An arginine stood out at the site of interest on this target, a DUF1797 family protein from Lactobacillaceae. It lay on a β-strand, with hydrophobic side chains to one side and a pair of glutamates to the other. The binder was an antibody Fv. All structures and outcomes here were computed rather than measured, with the effect of each change judged from a prediction of the interface.

Target sequence: MMKSKLIPIIKRLQAMTLAKDAHDQRREFTAYGVYVCEVIYRQSENEFIIVRNREQEQLVFDDLDLAAIEIFNCLYDFYESF

Starting Fv: VH: EVQLQQSGAELVKPGASVKLSCTASGFTSTRNFSHWVKQRPEQGLEWIGRIDMENGDTRYDPKFQGKATITADTSSNSAYLQVSSLTSEDTAVYYCARHLRGKFGMIYWGQGTSVTVSS VL: DIQMTQTTSSLSASLGDRVTISCRASQDIIRFLNWYQQKPDGTVKLLIYYSNNLQSGVPSRFSGSGSGTDYSLTISNLEQEDVATYFCQQDYRLPRTFGGGTKLEIK

Here is the predicted structure of the unmutated complex.
């Protein structure tokens, strides 16, 4: 069975939309134990903020699928740099 | 250029209600939030609440629940603040401001509307 | 509610000075911190968003910094037009809350 790398990301983002705790609204994404990006969910706007390069770039999405695609791309850009 | 034009100053009696307006020009998108902010004389800024201009969802500071009502008219790009059961504590300048989706902060501000409650 | 504290309520400085205004949140706001300027005539404008991003049209002598609970606004080469009250505002949770303001005067 072919495994989707996008489905786990989508499930994490969906869980964030249901969280009521400050910790549950912030998740890091790593590859090989190294920080790649993080996502912050803003409940009041229903928006995802994706932060790359230790807060040097911020992208905002109000669409869960687009946010998941961006996280996917961040991880694959990192893998390609090897 | 974007401008937020607020309605004129109000002098009102205790116990009455007042409805303030804020009309935006220079953009037509509904993908934004209209906020209302109160400033009492010689005091700081106090967030009242906001309305989502796209879907009408409202959020209020609990201190203003039942006191303030925020509405919108998307066809005129306008937001409204009604303050009811007026007391001397409601004497203030009221600002409207717009927060655009995908951006941070209240980027556009109206000129403020002075409301004076006197007996 | 998240309390925002600006311990300095007024500040006096000379033209050309570098001034720093501090702001503290009662809890981690993970850089959801904006700075606003209110001129004496009541005009309000956004200066800095998300802790350290300069809003379009704002002079580069303004800068912001901070993370966690501690944030600051720096004004370099102070000009007469910078006479104003400066407010920090957390943008992390509802209700949105402002600091008490820091009034800047030229001596």
């Amino acid at each position: 069975m072919m495994k989707s790398k996008l489905i786990p990301i989508i499930k994490r983002l969906q869980a964030m939309t249901l969280a009521k705790d400050a910790h549950d609204q912030r998740r890091e994404f790593t590859a090989y134990g190294v920080y790649v990006c993080e996502v912050i969910y803003r409940q009041s706007e229903n928006e995802f903020i994706i932060v790359r390069n230790r807060e040097q770039e911020q992208l905002v999405f109000d669409d869960l699928d687009l946010a998941a695609i961006e996280i996917f791309n961040c991880l694959y850009d990192f893998y390609e740099s090897f | 250029e974007v401008q937020l034009q607020q309605s004129g100053a109000e002098l009102v009696k205790p116990g009455a209600s007042v409805k303030l307006s804020c009309t935006a020009s220079g953009f037509t998108s509904t993908r934004n939030f209209s906020h209302w902010v109160k400033q009492r004389p010689e005091q700081g800024l106090e967030w009242i609440g906001r309305i989502d201009m796209e879907n009408g969802d409202t959020r209020y500071d609990p201190k203003f629940q039942g006191k303030a009502t925020i509405t919108a008219d998307t066809s005129s790009n306008s937001a409204y603040l009604q303050v009811s059961s007026l007391t001397s504590e409601d004497t203030a300048v009221y600002y409207c401001a717009r927060h655009l989706r995908g951006k941070f902060g209240m980027i556009y501000w109206g000129q403020g509307t002075s409301v004076t409650v006197s007996s | 509610d998240i309390q925002m504290t600006q311990t300095t309520s007024s500040l006096s400085a000379s033209l050309g000075d570098r001034v720093t205004i501090s702001c503290r949140a009662s809890q981690d706001i993970i850089r959801f911190l904006n700075w606003y300027q209110q001129k004496p005539d009541g005009t309000v404008k956004l200066l800095i968003y998300y802790s350290n991003n300069l809003q379009s049209g704002v002079p580069s002598r303004f800068s912001g910094s901070g993370s966690g609970t501690d944030y600051s606004l720096t004004i370099s080469n102070l000009e007469q037009e910078d006479v104003a009250t400066y407010f920090c505002q957390q943008d992390y949770r509802l209700p949105r809350t402002f600091g008490g303001g820091t009034k800047l005067e030229i001596k």

Binder residues carry the prefix HC (heavy chain) or LC (light chain) and are numbered sequentially along each chain, not by an antibody scheme. Residues without a prefix belong to the target.

In the starting model, the arginine, R42, formed a salt bridge with LC D91. The acidic residues E45, E47 and D62 paired with LC R96, HC R101 and HC R31, respectively, while I40, I49 and V60 lay against hydrophobic side chains from CDR-L1 and CDR-H3. Each variant was made from, and compared with, the baseline, meaning the best design up to that point.

The first variant was HC G102F + LC R31Y. The glycine, in CDR-H3, hydrogen-bonded to E47 through its backbone, and the arginine, in CDR-L1, formed a salt bridge with E55. The modelled interaction was essentially unchanged, and the baseline stayed. HC F102 kept the backbone bond and reached V60, F61 and D62, while LC Y31 lay against Q56. The added packing may have offset the lost salt bridge, or neither may have mattered much.

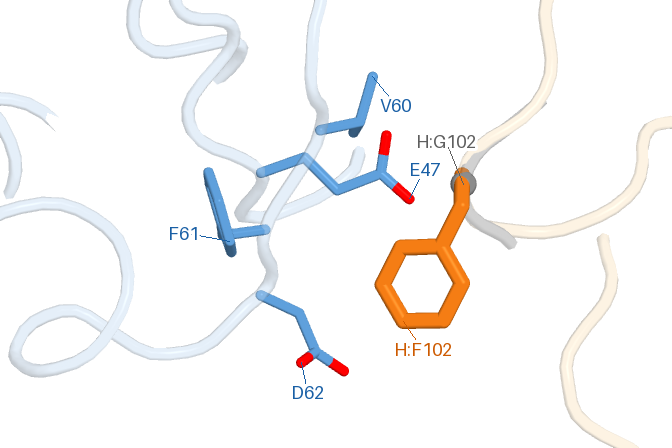
HC G102F beside E47, V60, F61 and D62, with the old residue in gray, the new one in orange and target residues in blue. In every panel, a dashed line is a polar contact in that particular model; the text goes by what most predictions agree on, which may be fewer bonds.

In LC Y50D + LC D91W, the CDR-L2 tyrosine had rested on Q58, and the CDR-L3 aspartate had held R42 by a salt bridge and a backbone hydrogen bond. The result was a predicted loss. LC D50 still touched Q58, but LC W91 kept only the backbone bond, and LC R31 parted from E55. Leaving R42 without its counter-charge was a plausible cause, though the two changes could not be separated.

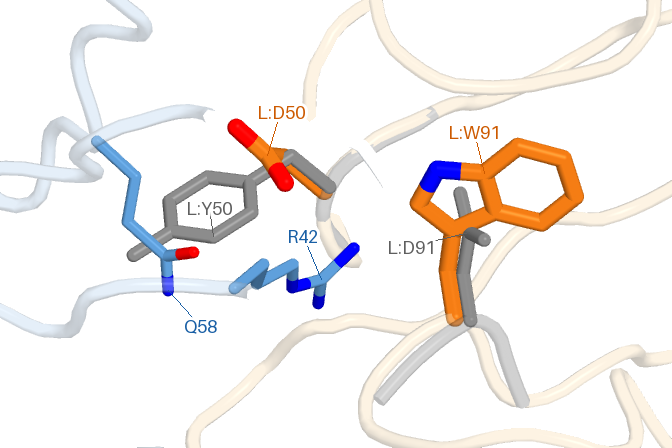
LC Y50D + LC D91W with R42 and Q58, the old binder superimposed on the new pose.

LC F32L replaced a CDR-L1 ring that lay across I40, R42 and I49. This change was predicted to stabilize the complex, and it entered the baseline. Of those residues, the leucine contacted only I49. Elsewhere, HC F104 reached Q58 and LC D28 paired with R26, while LC R31 let go of E55. A smaller side chain perhaps allowed the surrounding loops to settle more comfortably against the target.

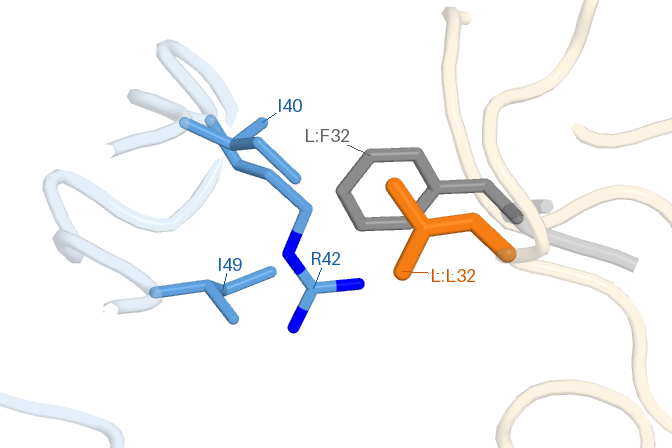
LC F32L with I40, R42 and I49.

Both changes in LC Y92L + LC R96A fell in CDR-L3. The tyrosine only grazed R26 and I40, whereas the arginine hydrogen-bonded to S44 and paired with E45, despite lying near the positive R42. The modelled interaction got weaker. LC L92 touched A22 and Q25 and made backbone bonds with Q43 and S44, but LC A96 had no lasting contact, and the backbone bond from LC D91 to R42 disappeared. Removing the partner of E45 seemed the likelier cost.

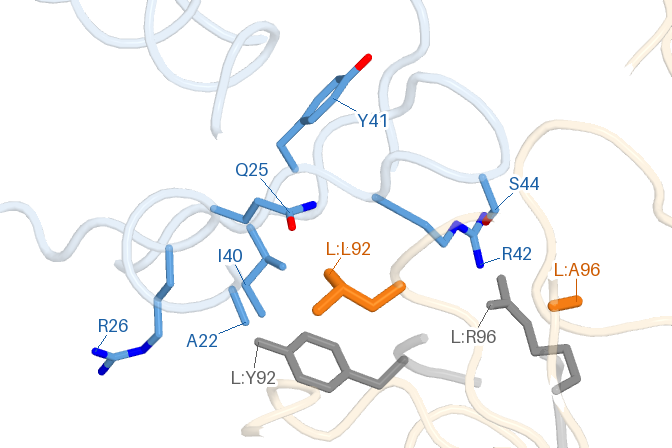
LC Y92L + LC R96A with target residues including A22, Q25, R42 and S44.

HC F104Y added a hydroxyl to the CDR-H3 ring that sat on I49, Q58 and V60. A predicted loss followed. The tyrosine touched the same residues, so the contacts offered no explanation. One possibility was that the hydroxyl gave up water in a largely nonpolar spot without finding a hydrogen-bond partner.

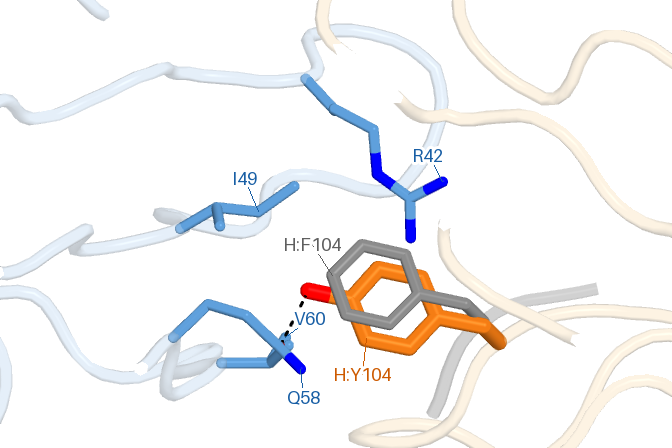
HC F104Y with R42, I49, Q58 and V60.

LC Y50R exchanged the ring resting on Q58 for a long, positive side chain. It was predicted to destabilize the complex. The arginine hydrogen-bonded to Q58, but LC L32 lost I49 and LC D28 lost R26. The new bond apparently did not make up for the disturbance to CDR-L1.

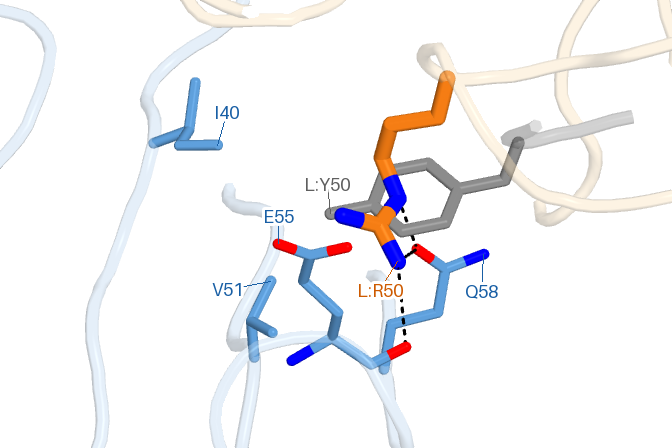
LC Y50R with I40, V51, E55 and Q58.

LC L32Y put an aromatic ring in place of the leucine that contacted I49. The modelled interaction weakened. The tyrosine lay against R42 instead, LC I30 came away from I40, and the salt bridge from LC D28 to R26 broke. Leucine had now outperformed both phenylalanine and tyrosine, suggesting that a ring was too bulky or the wrong shape here.

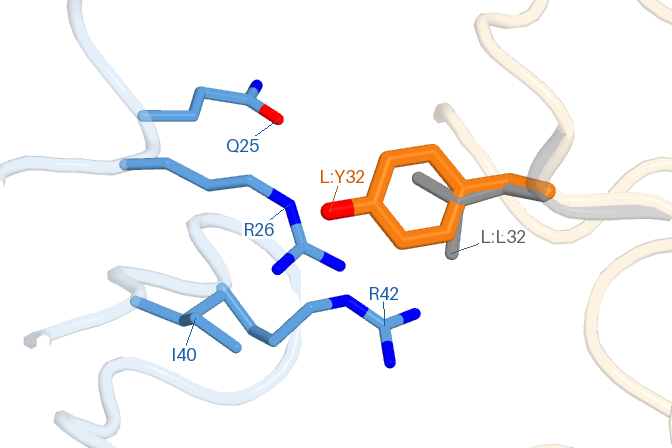
LC L32Y with Q25, R26, I40 and R42, the old binder superimposed on the new pose.

HC R101H altered the CDR-H3 arginine that paired with E47 and hydrogen-bonded to the backbone of E45. This gave a predicted loss. The histidine merely brushed E47 and D62, and although LC R31 regained E55, that did not compensate. Shorter and mostly uncharged at neutral pH, histidine probably could not supply the reach and charge that this acidic patch favored.

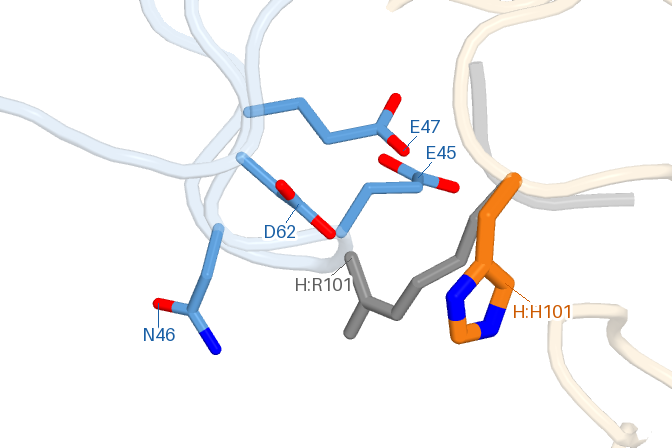
HC R101H with E45, N46, E47 and D62.

HC R59G + LC R96D removed a CDR-H2 arginine that skimmed Q43 and S44, along with the CDR-L3 arginine paired with E45. Together they were predicted to destabilize the complex. The glycine made no lasting contact. LC D96 still hydrogen-bonded to S44, but it placed a negative charge near E45. Turning attraction into repulsion was the likely penalty, although HC R59G was never tested alone.

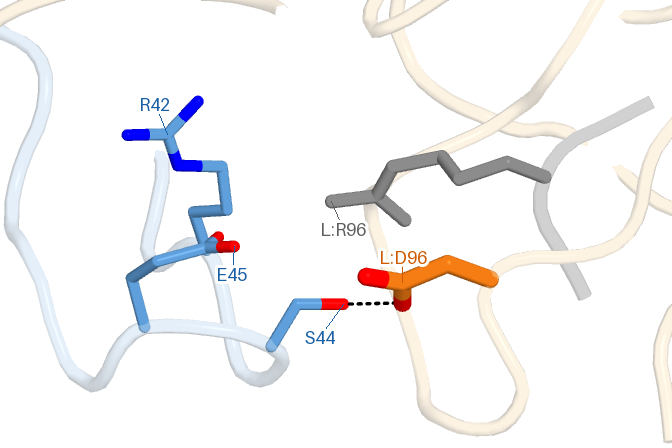
LC R96D with R42, S44 and E45.

HC H99R + HC G102L changed two residues of CDR-H3, the histidine lying against E45 and the glycine whose backbone bonded to E47. The modelled interaction got stronger, and both changes were carried forward. HC R99 formed a salt bridge with E47, though it also approached R42. HC L102 preserved the backbone bond and covered E47, V60, F61 and D62. Either could have contributed, but similar packing by phenylalanine had brought no net gain in another pairing, so filling this space was not clearly sufficient.

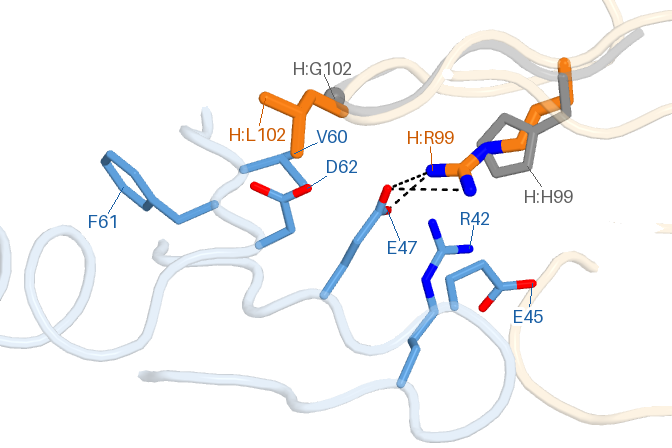
HC H99R + HC G102L with R42, E45, E47, V60, F61 and D62.

In LC I30W + LC Y92L, the isoleucine had packed against R26 and I40, and the tyrosine had made only glancing contact with R42. The pair produced a predicted gain and became part of the baseline. LC W30 extended over Q25 as well as R26 and I40, and LC L32 now reached I40, although LC D28 lost R26. LC L92 hardly touched the target. The broad indole ring was an attractive explanation, but the leucine might have helped by making room for it.

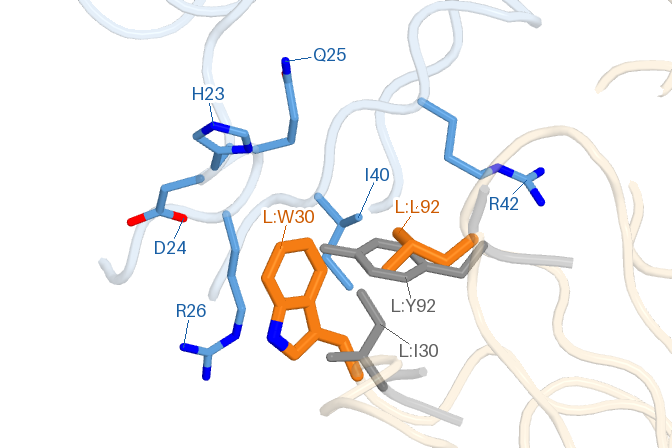
LC I30W + LC Y92L with target residues including Q25, R26, I40 and R42.

LC L94H + LC R96Y replaced a CDR-L3 leucine resting on S44 and the arginine paired with E45. The predicted stability of the complex held level, and neither change was kept. Both new side chains hydrogen-bonded to E45, which also acquired salt bridges from HC R50 and HC R99. Meanwhile, HC R31 lost D62, HC F33 left E45, and HC R50 released the backbone of S44. LC R96 thus seemed replaceable when other groups took over both the charge pairing and the hydrogen bonding around E45.

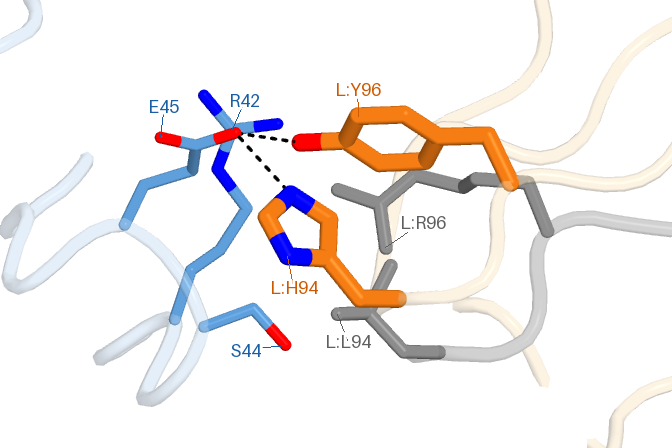
LC L94H + LC R96Y with R42, S44 and E45.

HC N55D introduced a negative charge at a CDR-H2 position with no regular target contact. There was no appreciable predicted effect, and the baseline was retained. The aspartate also stayed clear of the target, presumably too far away for its charge to matter.

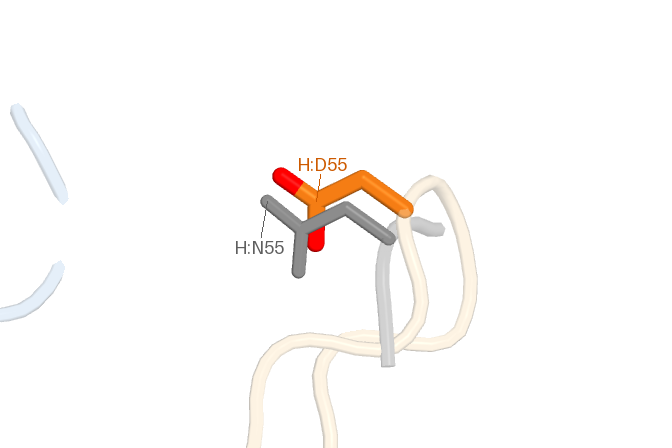
HC N55D, with no target residue near enough to be drawn.

LC Q55R + LC D91A combined a change at a noncontacting CDR-L2 glutamine with removal of the carboxylate paired with R42. The outcome was a predicted loss. LC R55 remained away from the target, and LC A91 kept only the backbone bond to R42. HC L102 also lost its hold on E47. As with tryptophan at LC 91, the missing salt bridge was the main suspect, though again a second change was present.

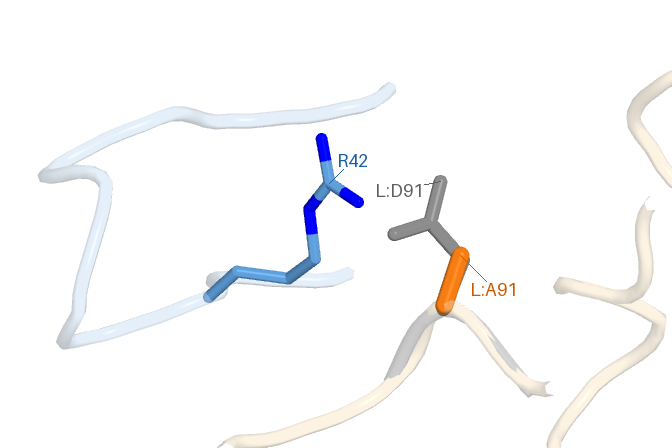
LC D91A with R42.

HC L102P + LC L92Y replaced the leucine that bonded to E47 and covered V60, F61 and D62, and restored tyrosine at a position with only slight contact to I40 and R42. The modelled interaction became much weaker. HC P102 barely reached V60, and the bond to E47 was gone. LC Y92 packed on I40, while LC W30 lost Q25. Proline has no backbone NH to donate and restricts loop shape, so it probably did most of the damage; glycine, phenylalanine and leucine had all supported the E47 bond.

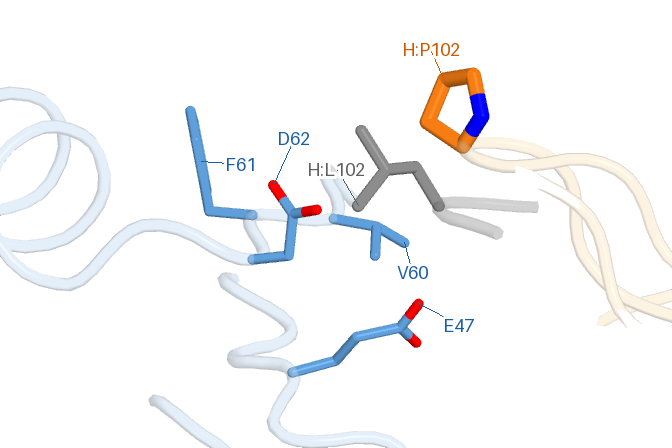
HC L102P with E47, V60, F61 and D62.

HC E54S removed a negative charge from CDR-H2, where the glutamate had no persistent target contact. The prediction showed neither gain nor loss, and the change was set aside. The serine likewise stayed out of reach, consistent with a position outside the interface.

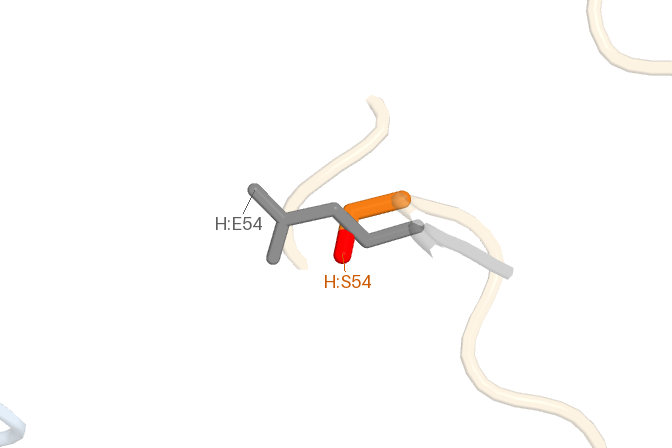
HC E54S, with no target residue near enough to be drawn.

LC Y50G removed the whole side chain resting on Q58. The modelled interaction stayed about as strong, leaving the baseline in place. The glycine scarcely touched Q58, LC R31 formed hydrogen bonds with Q56, and HC L102 lost its packing on E47. The ring therefore appeared dispensable, and the earlier loss with arginine probably reflected what was introduced more than what was removed.

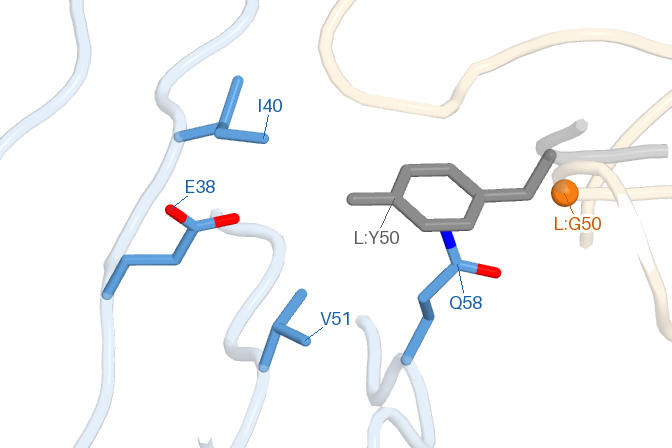
LC Y50G with E38, I40, V51 and Q58.

HC R31S + LC D91E removed the CDR-H1 arginine paired with D62 and lengthened the acidic side chain paired with R42. The combination was predicted to destabilize the complex. LC E91 preserved both the salt bridge and the backbone bond to R42. HC S31, however, made no lasting contact, and HC R101 lost its salt bridges to E47 and D62. Weaker pairing with that acidic patch was a reasonable explanation, although the longer glutamate might also have shifted the fit.

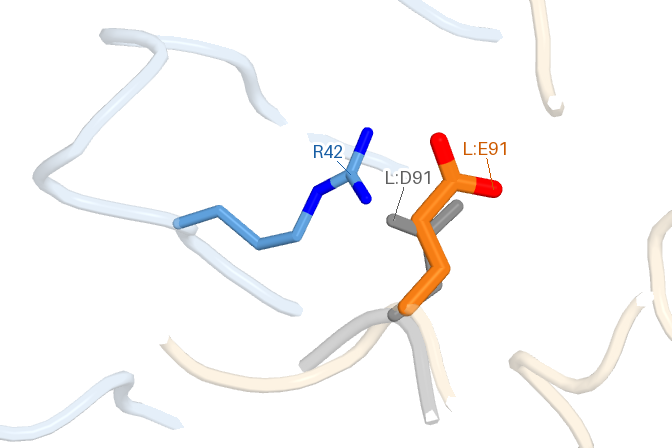
LC D91E with R42.

The best design overall carried HC H99R + HC G102L + LC I30W + LC F32L + LC Y92L. It showed a large predicted gain over the starting Fv, and its interface was modelled with confidence.

Final Fv: VH: EVQLQQSGAELVKPGASVKLSCTASGFTSTRNFSHWVKQRPEQGLEWIGRIDMENGDTRYDPKFQGKATITADTSSNSAYLQVSSLTSEDTAVYYCARRLRLKFGMIYWGQGTSVTVSS VL: DIQMTQTTSSLSASLGDRVTISCRASQDIWRLLNWYQQKPDGTVKLLIYYSNNLQSGVPSRFSGSGSGTDYSLTISNLEQEDVATYFCQQDLRLPRTFGGGTKLEIK

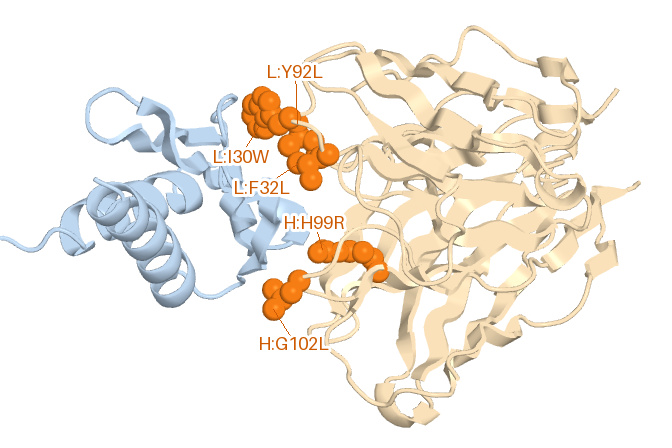
The complete final complex, with the target in pale blue, the binder in pale orange and side chains that differ from the start as orange spheres.

Taken together, the predictions favored a binder that met the target's acidic residues with positive charge. HC R101 had the clearest support, reaching E47 and D62, with HC R99 and HC R31 alongside it. E45 was served by LC R96, or comparably by a rearranged set of polar and charged partners. R42 was best matched with aspartate at LC 91, although every replacement there came with a second change. At HC 102, the models favored a backbone able to hydrogen-bond to E47, and the best design carried leucine.

On the nonpolar surface, the predictions favored phenylalanine at HC 104 over I49 and V60, a compact leucine at LC 32 against I40 and I49, and tryptophan at LC 30, together with leucine at LC 92, to cover Q25, R26 and I40. They argued against proline at HC 102, a hydroxyl at HC 104, an aromatic ring at LC 32, arginine at LC 50, and alanine or an acid at LC 96 beside E45. HC 54 and HC 55 tolerated the changes tried but offered no predicted benefit.